Q: The target is dihydrodipicolinate synthetase: MFPMSTAHKDVSENGGSDRPRRPLKPGTENLDIQTISKHAMWLAQAGVTGLAVHGSNGEAVHLSNEERIAAIETTRKALDSSGFPNMPLIVGCSAQSTRETIKLCHQAYAAGADYALVLAASYYKALLLSDSILQFFRDVADASPLPIVIYNYPAAVSGLDLDSDTIIALSKHPNIVGCKFTCGNTGKLTRVAAAQDSKASVPAPFLCLGGSGDFTIQTLISGGSGIIGGIANIAPKTCVRVMDLYYQGKLKEARSAQEILARGDWAAIQGGVVGIKSAMESHLGYGGFARKPLPRPTDAMAAAYTKEFSELVEYERSL

The starting minibinder is: MLIAYDENFYKALLANIERKFKKRAKDSDDSDADLTKKRYEEQLREVYEKLEKFLEERKKLEE

The two are predicted to dock like this:
Amino acid sequence: MFPMSTAHKDVSENGGSDRPRRPLKPGTENLDIQTISKHAMWLAQAGVTGLAVHGSNGEAVHLSNEERIAAIETTRKALDSSGFPNMPLIVGCSAQSTRETIKLCHQAYAAGADYALVLAASYYKALLLSDSILQFFRDVADASPLPIVIYNYPAAVSGLDLDSDTIIALSKHPNIVGCKFTCGNTGKLTRVAAAQDSKASVPAPFLCLGGSGDFTIQTLISGGSGIIGGIANIAPKTCVRVMDLYYQGKLKEARSAQEILARGDWAAIQGGVVGIKSAMESHLGYGGFARKPLPRPTDAMAAAYTKEFSELVEYERSL
Amino acid sequence: MLIAYDENFYKALLANIERKFKKRAKDSDDSDADLTKKRYEEQLREVYEKLEKFLEERKKLEE
Repeated sequence: MFPMSTAHKDVSENGGSDRPRRPLKPGTENLDIQTISKHAMWLAQAGVTGLAVHGSNGEAVHLSNEERIAAIETTRKALDSSGFPNMPLIVGCSAQSTRETIKLCHQAYAAGADYALVLAASYYKALLLSDSILQFFRDVADASPLPIVIYNYPAAVSGLDLDSDTIIALSKHPNIVGCKFTCGNTGKLTRVAAAQDSKASVPAPFLCLGGSGDFTIQTLISGGSGIIGGIANIAPKTCVRVMDLYYQGKLKEARSAQEILARGDWAAIQGGVVGIKSAMESHLGYGGFARKPLPRPTDAMAAAYTKEFSELVEYERSL
Repeated sequence: MLIAYDENFYKALLANIERKFKKRAKDSDDSDADLTKKRYEEQLREVYEKLEKFLEERKKLEE
């Protein structure tokens, strides 16, 4: 789930003839707590099985610690008060040192998170030794009050791509409970999932989760349990629908829904946070702009984003 | 957003609920302990019902 930055509310006041255009008021970039709550409830009611806050599309790197805490607390309160107290809240807790990562895990725990989603540290990637990444995750898992979900997303970590041997080794830690495979390598996901099935005494299941709606069926047939996908911010029912059709054995229908989801997710991949927020604003009525230095879309770009998601949104609305 | 509801997910969810209950029970007094236990038991019931439904649906498809 995206933390909702403040939308620029159009304040239109024109007291003169020929209606000179008002100068645009600078928008605040403050968190919109009411919209975060509304969106969380909307997603939960659409049938998602958990919410993710402070993922890569959530602009977590633009937020202060106080703002990160507020978004978590708001989401937790919205879930509790709207009848979803059991829904897992997965929170991004990534930093560039082991110490700060552990601190973020404690912060998220105190704010109401259920799981920590953790990227490898990468700013000093060239200096990290071959086993430094293994030790990083193990040290975080040892100290974290939250169970850890490994977040494997090479584009976000200077190209660092964990292989299946590494993820399998980490999966033996009792507080490392899954992996989000935003790398898209479902063969890697297959190998990790199969290694869990062969263990005679597994203390808890290790969840293999596709990192995008784009490859939902591919994840499921590979032995994954589902996805953590940002496209669900726009099309949560479609994401659920693909899962339902797959488990019902309606594979042709599942593929048709997957194709619609994949085209919409491609638009989200190309537009990133900027494009997704633009499309949410036009189709859902909220989302606003990403924080600077990310660009605001031009009118032409915003119209293009609106169009690129329209097939997916129309399908979503039919469900 | 997480969309997952296979057997492994439900087992993971049960483990998470138990961990949270143990933490809350350690931190609560007697009156809070009763409410914490009641909430815990309801949470478990909800997840077991979903798991049972999933397993029954899969069994029907495999036949």

All structures, gains, losses and ties here are computational estimates, not measurements.

The first candidate is R19K+R58F. Binder R19 rests against target P147, while R58 packs on target Y247 and hydrogen-bonds to its backbone. Would you predict a stronger or weaker binder?

A: Much weaker, with no reliable pose, so the starting design stays. Phenylalanine's side chain cannot donate that hydrogen bond, which may contribute.

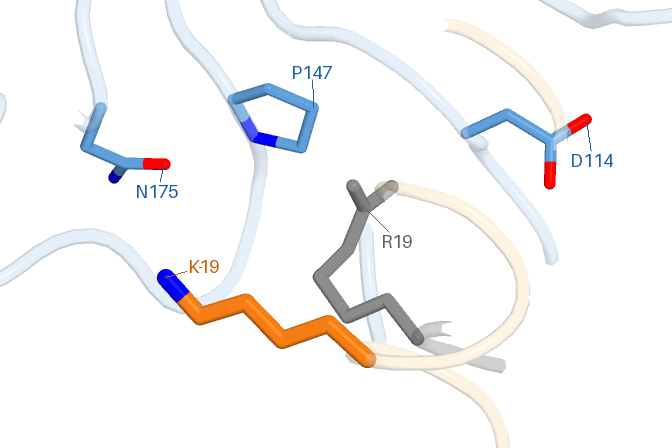
R19K near target D114, P147 and N175, with the old side chain gray, the new one orange and target residues blue. Only one of the repeated predictions is pictured each time, with dashes for its possible hydrogen bonds; the text follows the consensus of the predictions, so the two can differ.

Q: Binder L2 pairs its backbone with target T49 and G50 and packs against I90, L209 and I228. D6, E46 and R58 hydrogen-bond to target S225, N86 and Y247, respectively. How would L2I+D6N+E46D+R58P change predicted engagement?

A: It weakens sharply, and no placement is convincing. Proline could disrupt the binder's second helix, though any of these mutations might share the blame.

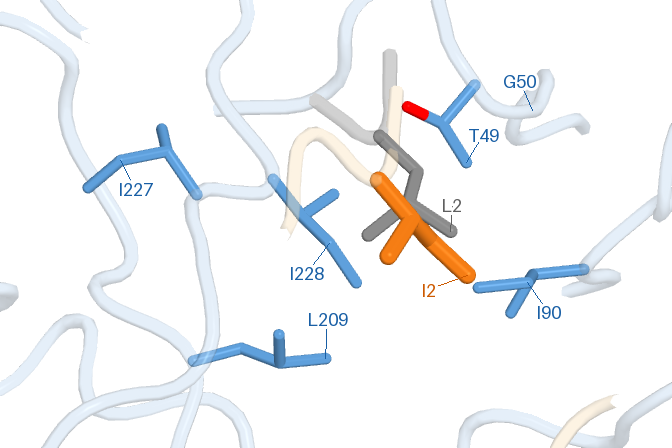
L2I beside target T49, G50, I90, L209 and I228.

Q: Binder K20 forms a salt bridge with target D114, near the like-charged R76, and R58 holds target Y247. Would K20R+R58Q be preferred over the starting design?

A: Yes, it is predicted to bind far better and becomes the best design so far. R20 bridges to both target D80 and D114 and hydrogen-bonds to the P85 backbone, while Q58 preserves the bond to Y247. Arginine's broad charged tip may help, but neither mutation is tested alone.

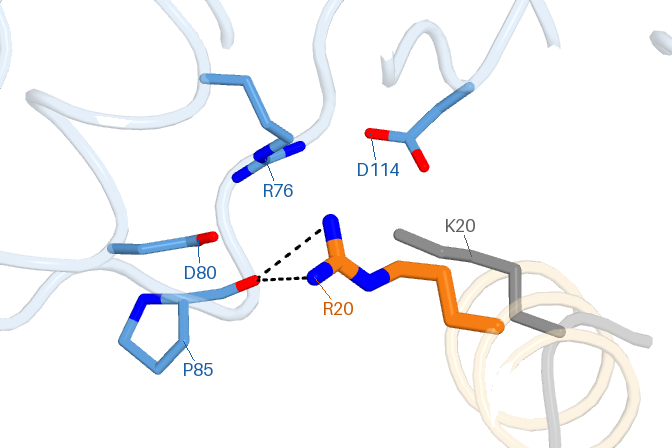
K20R among target R76, D80, P85 and D114.

Q: L2N+R20D alters the leucine against target I90, L209 and I228 and the arginine bridging target D80 and D114. Is the modelled binder stronger or weaker?

A: Far weaker, without a dependable pose. Asparagine probably suits the greasy patch poorly, and aspartate would face negative charges.

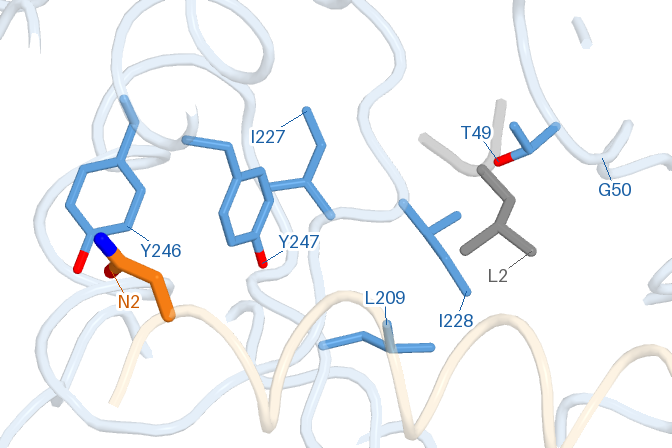
L2N overlaid on the earlier pose, near target T49, G50, L209 and I228.

Q: Binder Y5 packs on target M243, D244 and Y247, hydrogen-bonding to M243 and D244, while R20 reaches target D80 and D114. What does Y5K+R20K do to computed engagement?

A: It stays about the same, so neither mutation is kept. K5 packs on target T49 and M243 and forms a salt bridge with D244, perhaps compensating for the lost ring. K20 retains D114 but lets go of D80.

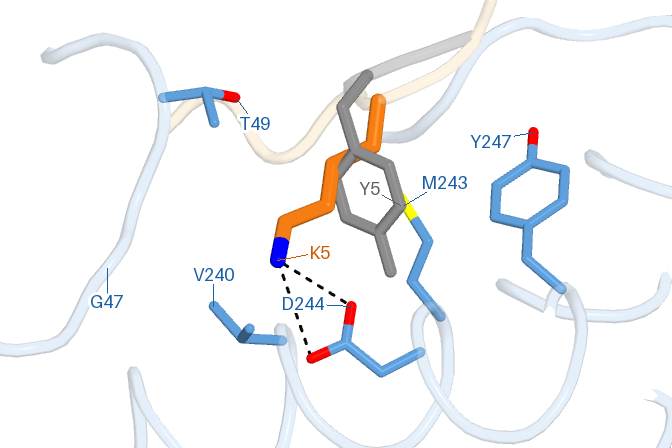
Y5K beside target T49, M243, D244 and Y247.

Q: Binder A4 touches target S225 and bonds through its backbone to T49; N16 lies against target D114 and Y115. Would A4L+N16V be preferred over the best design so far?

A: No, its predicted binding is far worse. V16 adds target P88, but L4 has no lasting contact, and binder M1 loses its backbone bond to target G229. Leucine may be too bulky to let the strand settle.

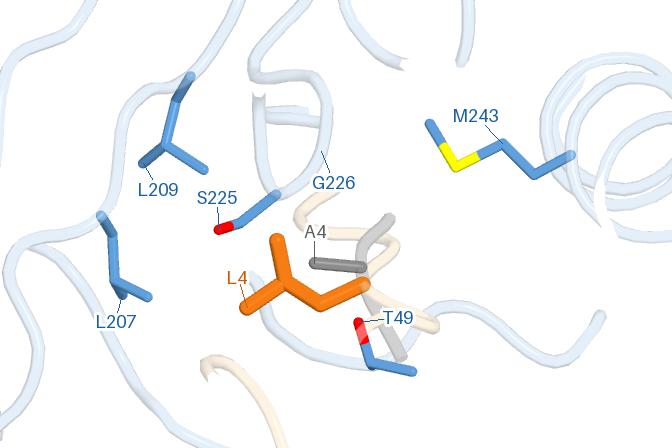
A4L near target T49, L207, L209 and S225.

Q: N16M+Q43S changes that same asparagine and a binder glutamine that packs on and hydrogen-bonds to target N86. Do you expect stronger or weaker binding?

A: Stronger in the prediction, making this the best design so far. M16 spans target N86, P88, D114 and Y115, and S43 keeps the hydrogen bond. Flexible methionine plausibly covers this surface better, although serine may contribute. Binder R20 loses target D80 but bonds to the M87 backbone.

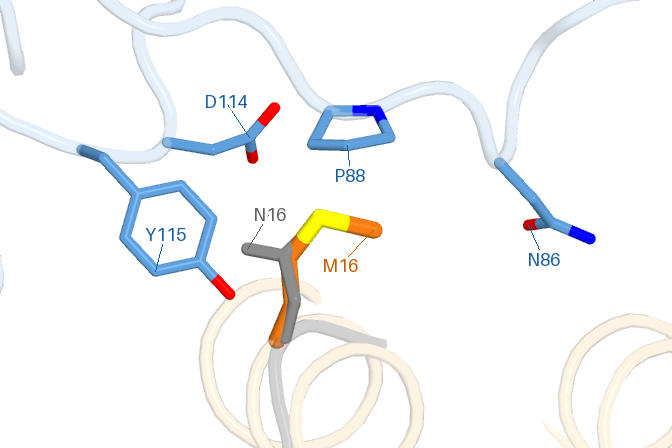
N16M against target N86, P88, D114 and Y115.

Q: Binder I3 sits among target V48, I227, C239, V240 and M243, and R20 bridges to target D114. How would I3E+R20Y affect modelled engagement?

A: It drops steeply, leaving no trustworthy pose. Putting a charge in that hydrophobic pocket is probably costly, and tyrosine cannot form the salt bridge.

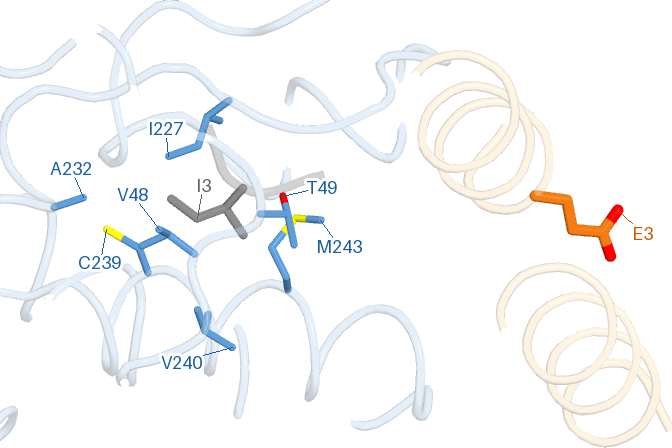
I3E overlaid on the earlier pose, among target V48, I227, C239, V240 and M243.

Q: Binder L2 contacts target I90, L209 and I228, and F54 leans on target Y247. Would the predictions prefer L2I+F54L?

A: No, the best design so far is expected to bind better. I2 keeps the backbone pairing but misses target L209, while L54 and Q58 lose their hold on Y247. Thinner packing at either site could explain it.

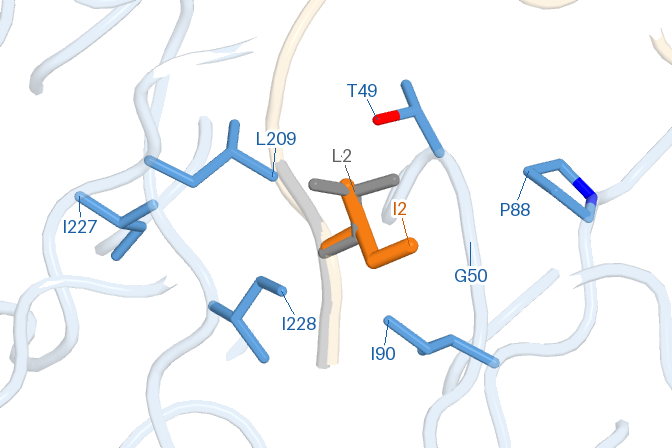
L2I near target T49, G50, I90, L209 and I228.

Q: Binder M1 packs on target M1, F2, L43, V48, L51 and A232. Binder K23 rests on target Y109 and hydrogen-bonds to its backbone. Is M1I+K23L predicted to be stronger or weaker?

A: Weaker. I1 gains target N233 but loses M1, F2 and L51, and L23 touches Y109 without the hydrogen bond. Both methionine's reach and lysine's polar tip may matter.

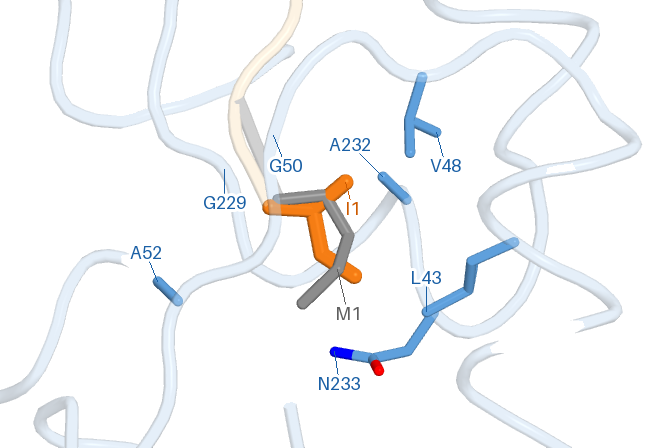
M1I near target L43, V48, G229, A232 and N233.

Q: Binder I3 occupies the pocket by target I227 and M243, and D6 hydrogen-bonds to target S225. How does I3V+D6L change expected engagement?

A: It weakens greatly, and the binder shifts. V3 makes no stable contact, L6 lies against target Y247, and binder M1 loses its bond to target G229. A smaller anchor and a missing hydrogen bond may together unseat the strand.

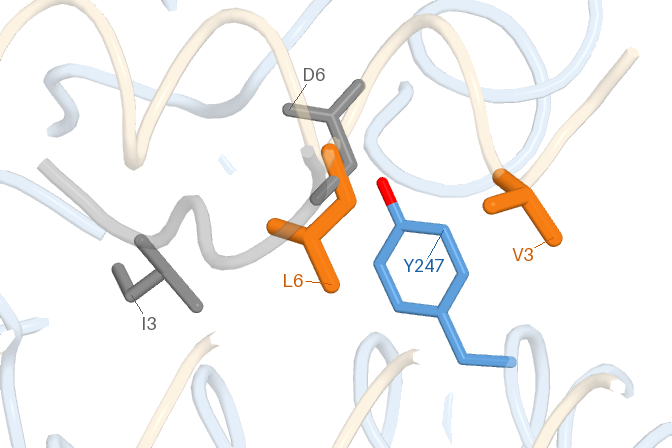
I3V+D6L near target Y247, with the earlier binder overlaid on the candidate's pose.

Q: Binder Y5 contacts target M243, D244 and Y247, while F21 has no consistent partner. K23 holds target Y109, and L61 touches target Q248. Would Y5K+F21Y+K23R+L61V be preferred?

A: Yes, it is modelled to bind better and becomes the best design so far. K5 again bridges to target D244, R23 and V61 keep their predecessors' partners, and Y21 stays off the target. Binder Q58 gains packing on target Y247. These contacts don't clearly explain the gain, especially as Y5K appeared in an earlier tie.

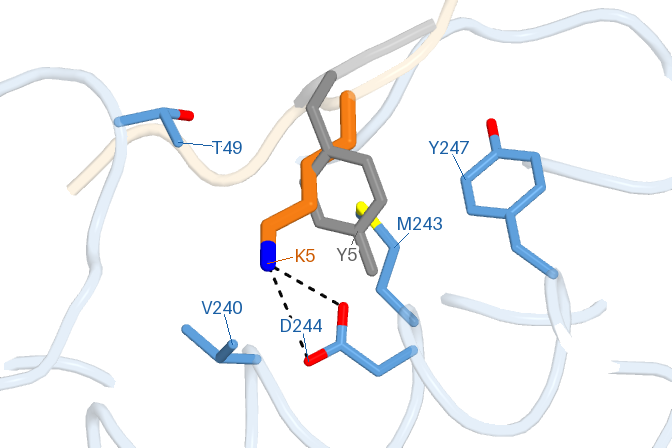
Y5K near target T49, V240, M243, D244 and Y247.

Q: L2A+E46Y replaces the leucine against target I90, L209 and I228 and a glutamate hydrogen-bonded to target N86. Is the computed result stronger or weaker?

A: Weaker. A2 keeps the backbone pairing but reaches none of those hydrophobic residues, and Y46 merely rests on N86. Backbone bonds probably need the support of side-chain packing here.

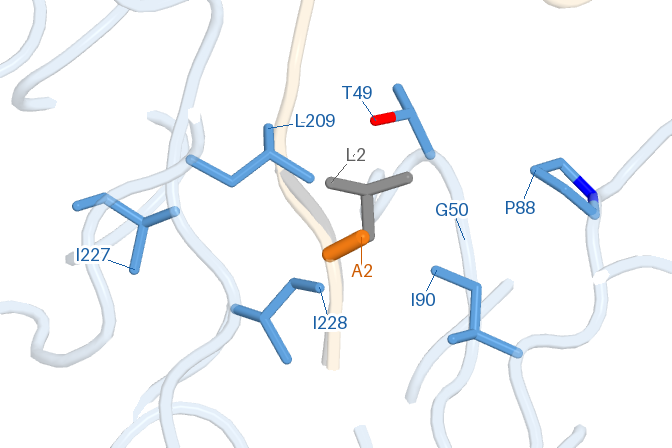
L2A near target T49, G50, I90, L209 and I228.

Q: Binder I3 fills its pocket around target I227 and M243, whereas E57 makes no persistent contact. How would I3L+E57L change predicted engagement?

A: It is essentially unchanged, so neither is kept. L3 reproduces isoleucine's contacts, suggesting the pocket accepts either shape. L57 picks up target Y247 and Q248, while binder Q58 stops packing on Y247.

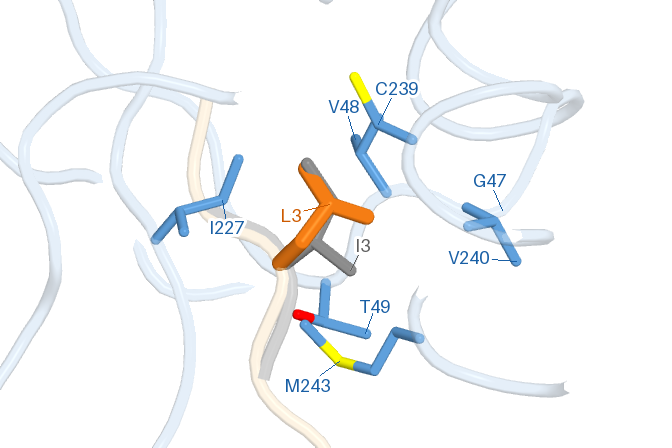
I3L among target V48, I227, C239, V240 and M243.

Q: Which design comes out best overall?

A: The one carrying Y5K+N16M+K20R+F21Y+K23R+Q43S+R58Q+L61V, predicted to bind far better than the start through a confidently modelled interface: MLIAKDENFYKALLAMIERRYKRRAKDSDDSDADLTKKRYEESLREVYEKLEKFLEEQKKVEE

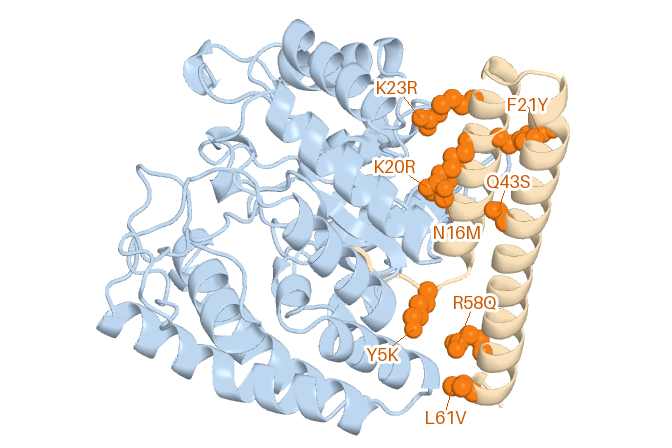
The final complex, with the target pale blue, the binder pale orange and side chains that differ from the start as orange spheres.

Q: What does this target want from a binder?

A: The predictions favor an opening strand that pairs with target T49, G50, I227 and G229 and supplies hydrophobic anchors: methionine at binder position 1, leucine at 2, and isoleucine or leucine at 3, followed by a small alanine at 4. Position 5 accepts tyrosine or lysine facing target D244, and aspartate at 6 bonds to target S225.

Along the binder's first helix, they favor methionine at 16 over target P88 and Y115, a positive residue at 20 for target D114, and lysine or arginine at 23 for target Y109. On the second, they favor hydrogen-bonding side chains at 43 and 46 for target N86, with phenylalanine at 54 and glutamine at 58 against target Y247.

They argue against shrinking positions 2 or 3 or making them polar, enlarging 4, removing the positive charge at 20, and placing phenylalanine or proline at 58. Because mutations always came in groups, each single-position preference remains an inference.